Researcher: The target is an Lrp/AsnC ligand binding domain-containing protein from Alphaproteobacteria: MFVSTSQDGPHRTLTLMETGTLLGFTVRVREDYDVNAVRAVMMVEVVGKSTTQVIRKLRGLTEISALHTTNGNWDLVADIRAASLADFDRVLREVRMIDGVANSETSLLLSSV

The starting design is a 77-residue minibinder: SILREAHRFFARLFRRLGRRGVGPEEARRRQRRSLRRFLRRHGDRVTPDLAILIRIIADNFQTRYLRALARRARAAQ

Here is the predicted structure of the unmutated complex.
Amino acid sequence: MFVSTSQDGPHRTLTLMETGTLLGFTVRVREDYDVNAVRAVMMVEVVGKSTTQVIRKLRGLTEISALHTTNGNWDLVADIRAASLADFDRVLREVRMIDGVANSETSLLLSSV
Amino acid sequence: SILREAHRFFARLFRRLGRRGVGPEEARRRQRRSLRRFLRRHGDRVTPDLAILIRIIADNFQTRYLRALARRARAAQ
């Protein structure tokens, strides 16, 4: 989907919606126009030896678009894309109910810079 | 705004719990009770989306508190 946003403040103009021949245009027009999507980063702490089991269960959640192991004070980092805030809230509750998840902290992503 | 009010409310709650040395089980119970009371008190100002955002604020404060408690327990051993 190709959508152009005008550079004149809050004005929005739809141009060149029909084609992908303008690569610069295509790259510029991406997630900004999926206004219903909620994007977030979730840090997860796992109890003891539960990491493999927790990873398997997290991969069962379609709203988790990427999952990473990390070092430091957290064990996993999950990228979340949900269709709505309500779906996002459901995902948070499901993660917290996974046996082996000790803690989670979530940051909503408001805009790309 | 109500999100800023929620932030101040839970910041004060968990600071108070910290001063009193409240353990993890009681901290969870108090967070749930306080969240329910906050949402009820502000009911007409709280849309479903705002309720979700307020819960996320409360949950993040609780997570930080519980992790701090766990760190202190390990340091005391």

How does it sit?

Modeller: All structures and binding outcomes here are computed predictions, not measurements. The binder docks through its third helix. Its Asp49, Ile52, Leu53 and Ile56 cover a patch formed by target Leu85, Phe88 and Leu92. Binder Arg55, Asp59, Arg64 and Arg67 form salt bridges with target Asp89, Arg96, Glu105 and Glu45, respectively, while binder Asn60 and Thr63 hydrogen-bond to a target strand's backbone.

Researcher: Imagine a first step with I56V/D59H/L66V. How would affinity compare?

Modeller: Predicted affinity is higher, so this becomes the incumbent. Binder His59 replaces the salt bridge to target Arg96 with a hydrogen bond, the smaller Val56 only grazes target Phe88 and Leu92, and Val66 stays peripheral. The pose shifts, settling binder Thr63 against target Ser104. No single change can take the credit.

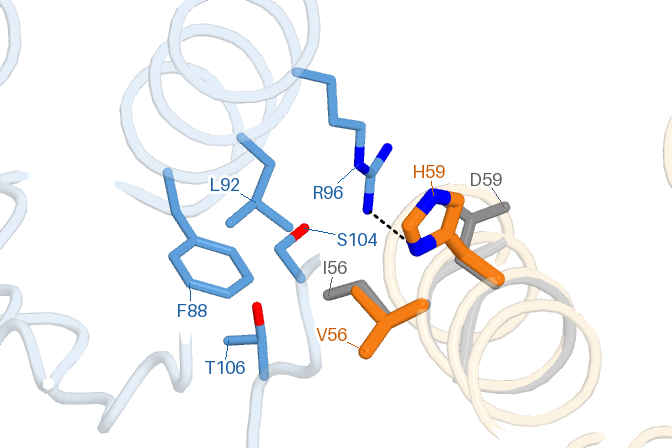
I56V and D59H near target Phe88, Leu92 and Arg96, with the old binder laid onto the new pose, old side chains gray, new ones orange and target residues blue. Throughout, dashed lines are the polar contacts of just the one model drawn; the discussion ignores those that don't recur across predictions.

Researcher: How would L3M/R67M change engagement with the target?

Modeller: It weakens predicted engagement. Binder Met67 still rests against target Trp74 and Asn103, but cannot make arginine's salt bridge to Glu45 or hydrogen bond to the Asn73 backbone. That probably matters more than losing binder Leu3's faint contact.

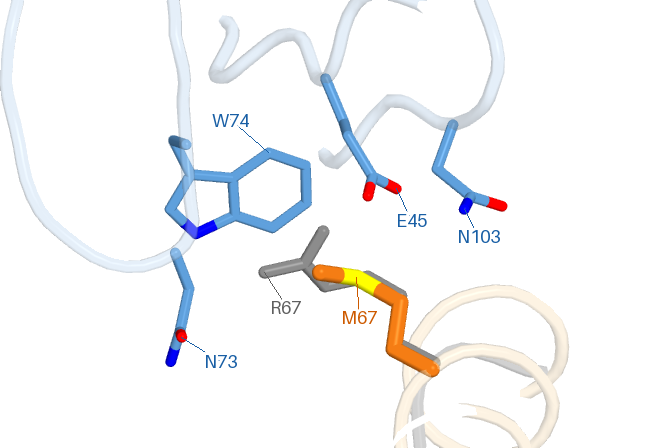
R67M beside target Glu45, Asn73, Trp74 and Asn103.

Researcher: Weaker or stronger with S1G/V56F/R64Y?

Modeller: Far weaker in the prediction, with no reliable docking arrangement. Phenylalanine may crowd the space by target Phe88 and Leu92, and tyrosine lacks the charge to pair with target Glu105, but both explanations are inferences.

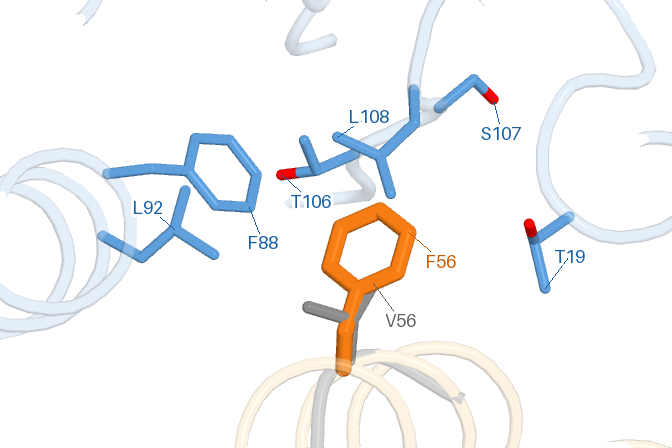
V56F laid onto the earlier design's pose, near target Phe88, Leu92 and Thr106.

Researcher: Suppose S1T were present. Would the binder be poorer?

Modeller: No, it is predicted to be about as good, and the incumbent stays. Neither serine nor threonine at the binder's tip holds a lasting target contact.

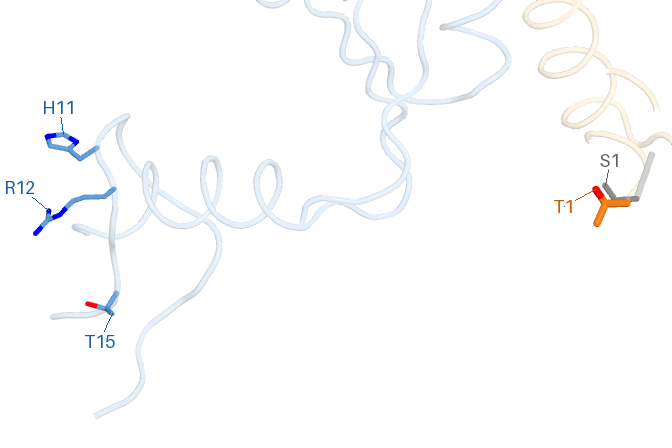
S1T near target His11, Arg12 and Thr15.

Researcher: Picture the incumbent with only I57A/R64Y. What happens to affinity?

Modeller: Predicted affinity is lower. Binder Tyr64 loses the salt bridge to target Glu105 without finding another partner, and the pose moves. Position 57 stays off the target, though trimming it could disturb the binder's own packing.

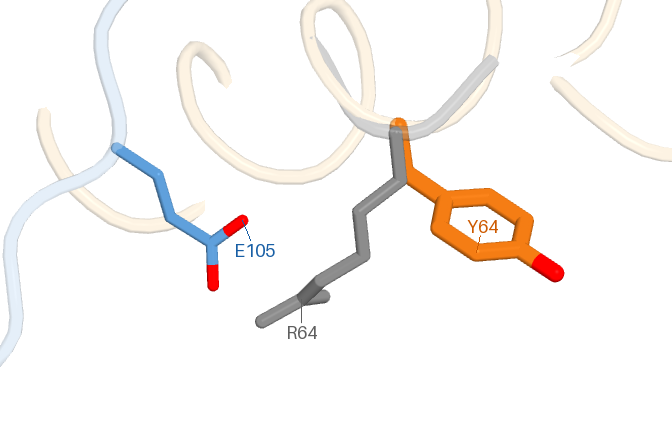
R64Y beside target Glu105.

Researcher: What does S1N do to engagement?

Modeller: It leaves modelled engagement about unchanged. The pose shifts, but asparagine finds no stable partner either, so the incumbent keeps Ser1.

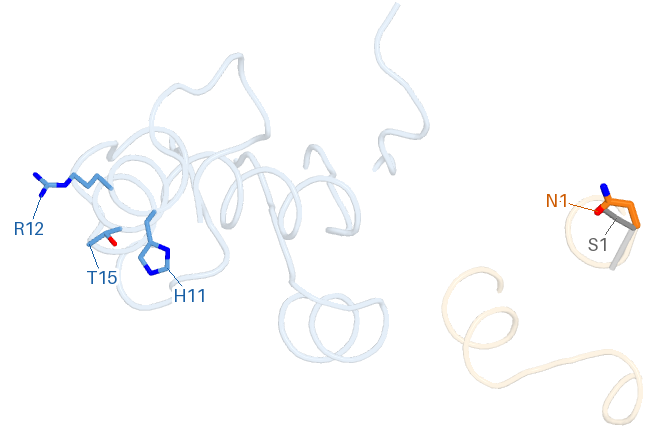
S1N near target His11, Arg12 and Thr15.

Researcher: Is the binder weaker or stronger with R55K/H59D?

Modeller: Weaker, by prediction. Binder Lys55 keeps the salt bridge to target Asp89 but sits near the positive Arg93. Binder Asp59 restores the bridge to target Arg96, and the shifted pose brings binder Leu53 against target Leu108. Charge repulsion or losing histidine could outweigh those gains.

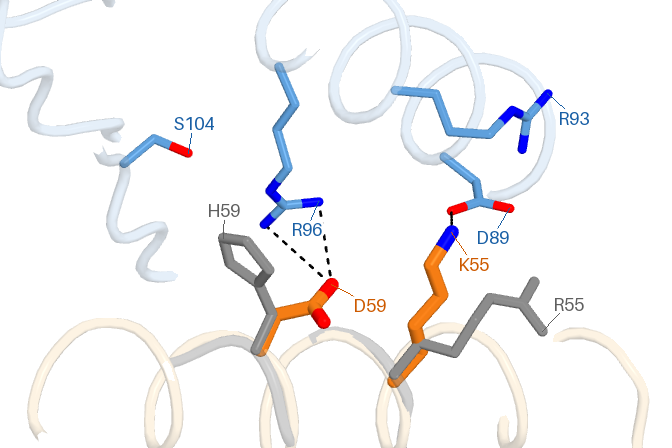
R55K and H59D near target Asp89, Arg93, Arg96 and Ser104.

Researcher: Would L53F/R55G/V56E make it a poorer binder?

Modeller: Yes, a far poorer one in the model, with no dependable placement. Glutamate would put a charge against the target's greasy Phe88 and Leu92. Glycine removes the bridge to target Asp89 and may loosen the helix. The phenylalanine's effect can't be separated from these.

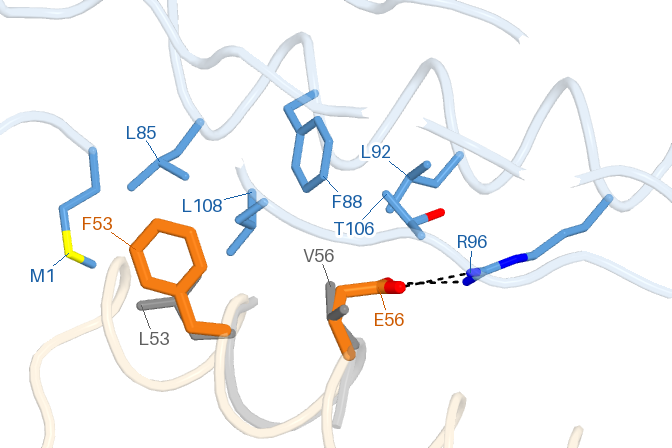
L53F and V56E near target Leu85, Phe88, Leu92 and Leu108.

Researcher: Consider a version carrying D49Y/R67S. How does its affinity compare?

Modeller: Predicted affinity is far lower, and the docking becomes uncertain. Serine is probably too short to replace binder Arg67's reach to target Glu45 and Trp74. A bulky tyrosine beside target Leu85 could also disturb the other end of the interface.

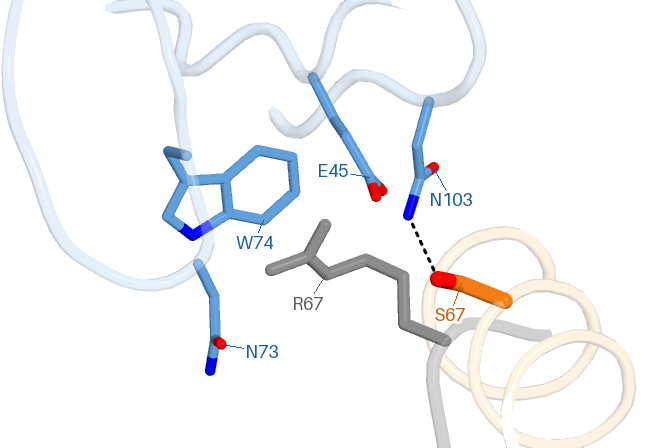
R67S beside target Glu45, Asn73, Trp74 and Asn103.

Researcher: How would S1H/V66N/R67F affect engagement?

Modeller: It greatly weakens predicted engagement, leaving no trustworthy pose. Phenylalanine cannot supply binder Arg67's charge or side-chain hydrogen bonds, and asparagine is a poor helix former, so either could contribute.

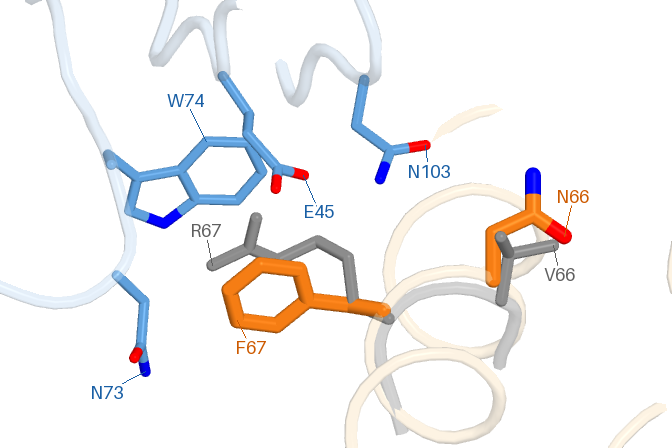
R67F and V66N near target Glu45, Asn73, Trp74 and Asn103.

Researcher: Weaker or stronger, then, with S1L/R67K?

Modeller: The prediction is weaker. Binder Lys67 keeps arginine's contacts, and Leu1 stays clear of the target. However, the pose shifts and binder Leu53 loses its packing against target Leu85. Perhaps arginine's broad, flat tip holds the helix in a better position.

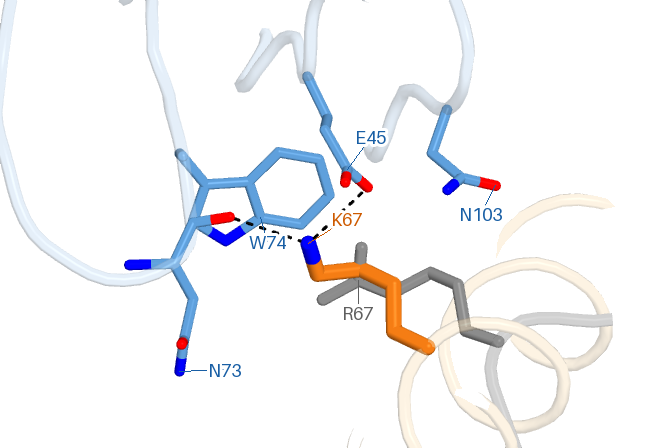
R67K beside target Glu45, Asn73, Trp74 and Asn103.

Researcher: Suppose the step is R55D alone. Is the binder poorer?

Modeller: No, it is predicted to be better, and becomes the incumbent. Binder position 55 swaps its salt bridge with target Asp89 for one with target Arg96. The pose shifts, and binder His59 gives up its hydrogen bond to that arginine. The new pairing apparently outweighs having Asp55 close to the like-charged Asp89.

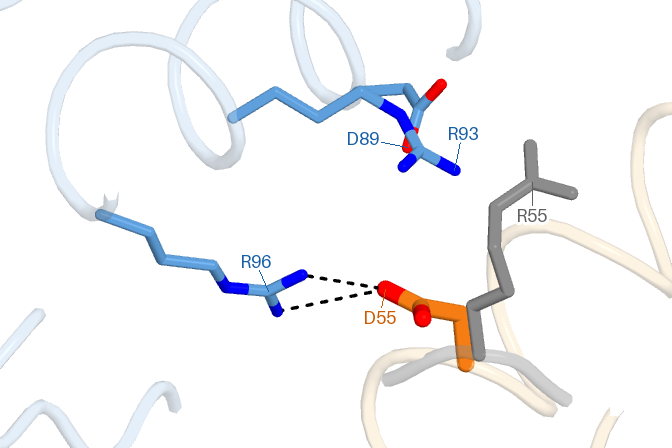
R55D among target Asp89, Arg93 and Arg96.

Researcher: Imagine adding A11P/F61L. Where does affinity go?

Modeller: Predicted affinity rises, and both changes carry forward. Neither binder position touches the target consistently, before or after, so contacts don't explain the gain.

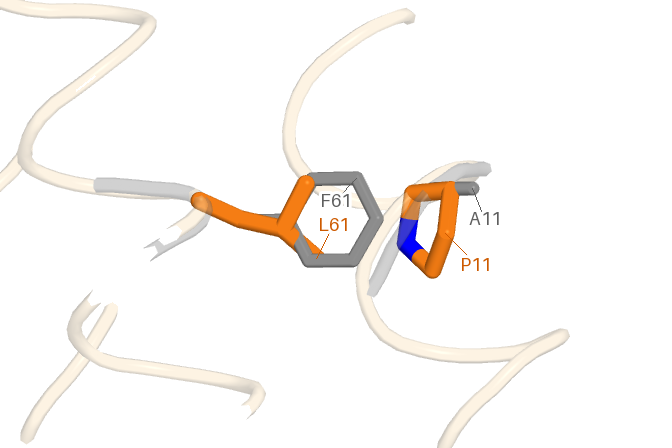
A11P and F61L, with no target residue close enough to be drawn.

Researcher: How would L53Y/T63S alter engagement?

Modeller: It strengthens modelled engagement, giving a new incumbent. Binder Tyr53 lies against target Leu85 and Leu108, which leucine by now only brushes. Binder Ser63 keeps the hydrogen bond to the target's Ser104 backbone and nestles against Asn103 and Glu105, while binder His59 gains a hydrogen bond to Ser104. The larger ring may fill a gap and the smaller serine may suit the strand, but their shares are unresolved.

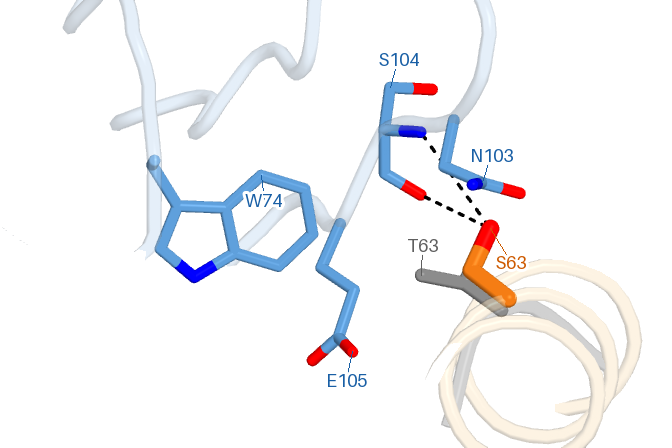
T63S near target Trp74, Asn103, Ser104 and Glu105.

Researcher: And with H59E, weaker or stronger?

Modeller: Far weaker, the model predicts. Binder Glu59 forms a salt bridge with target Arg96 but loses histidine's hydrogen bond to Ser104. With binder Asp55 one turn away and already paired with that arginine, another negative charge may bring more repulsion than benefit.

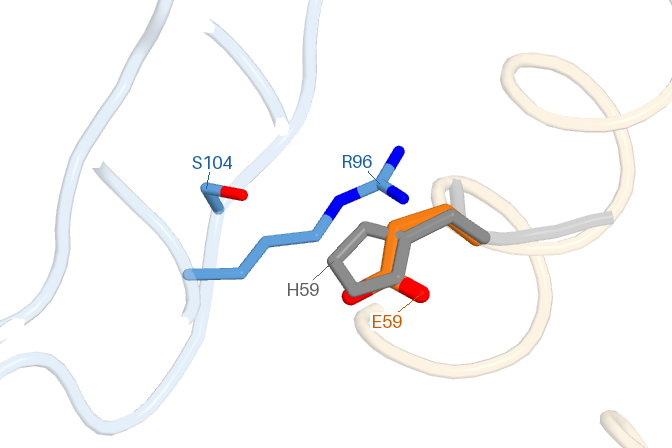
H59E beside target Arg96 and Ser104.

Researcher: Would the binder be poorer with S63G/V66L?

Modeller: Yes, far poorer in the prediction. Binder Gly63 loses the hydrogen bond to target Ser104 and the packing against Glu105. Binder Arg28, on the second helix, also loses its hydrogen bonds to target Ala102 and Asn103. Position 66 only skims Asn103 either way, so glycine is the likelier cause.

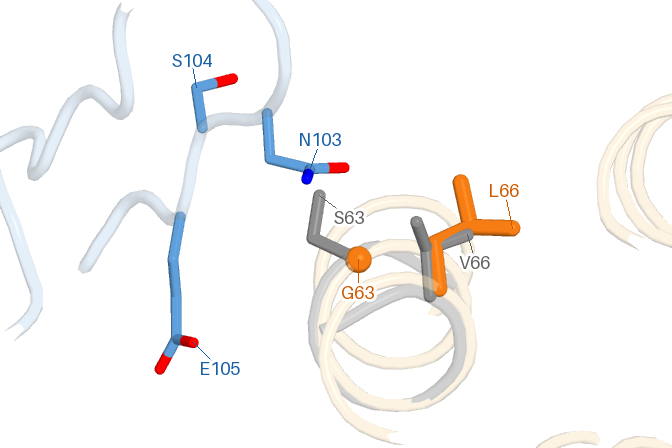
S63G and V66L near target Asn103, Ser104 and Glu105.

Researcher: Which design comes out best overall?

Modeller: The incumbent carrying A11P/L53Y/R55D/I56V/D59H/F61L/T63S/L66V. It is predicted to bind far better than the start, with a confidently modelled interface.

Its sequence is: SILREAHRFFPRLFRRLGRRGVGPEEARRRQRRSLRRFLRRHGDRVTPDLAIYIDVIAHNLQSRYVRALARRARAAQ

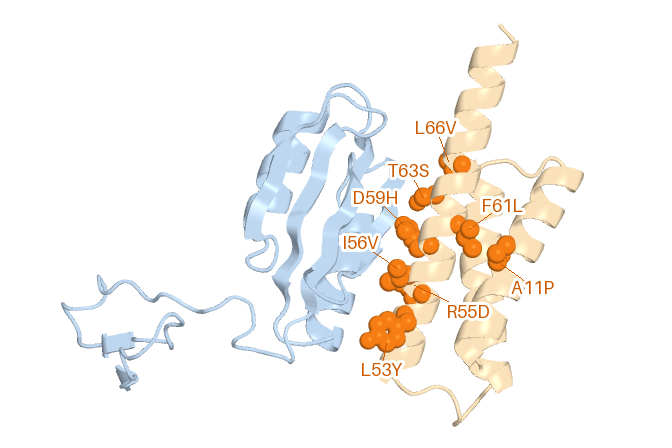
The whole final complex, with the target pale blue, the binder pale orange and side chains that differ from the start as orange spheres.

Researcher: What does this target want from a binder?

Modeller: The predictions favor a helix with a largely hydrophobic end and a polar end. At the first, binder Ile52, Tyr53 and a compact Val56, flanked by Asp49, cover target Leu85, Phe88 and Leu108. In the middle, they favor aspartate at binder position 55 to pair with target Arg96, and histidine at 59 to rest against it and reach Ser104.

At the polar end, binder Asn60 and a small hydroxyl side chain at 63 hydrogen-bond to the target backbone at Thr106 and Ser104, supported by binder Arg28 at target Ala102 and Asn103. Binder Arg67 combines charge, hydrogen bonding and packing around target Glu45, Asn73 and Trp74. Serine, threonine and asparagine do about equally well at binder position 1.

The clearest thing to avoid is glutamate at binder position 59. The predictions also disfavor replacing Arg67, or placing phenylalanine or glutamate at 56, glycine at 63 or tyrosine at 64, though each of those appears only alongside other changes.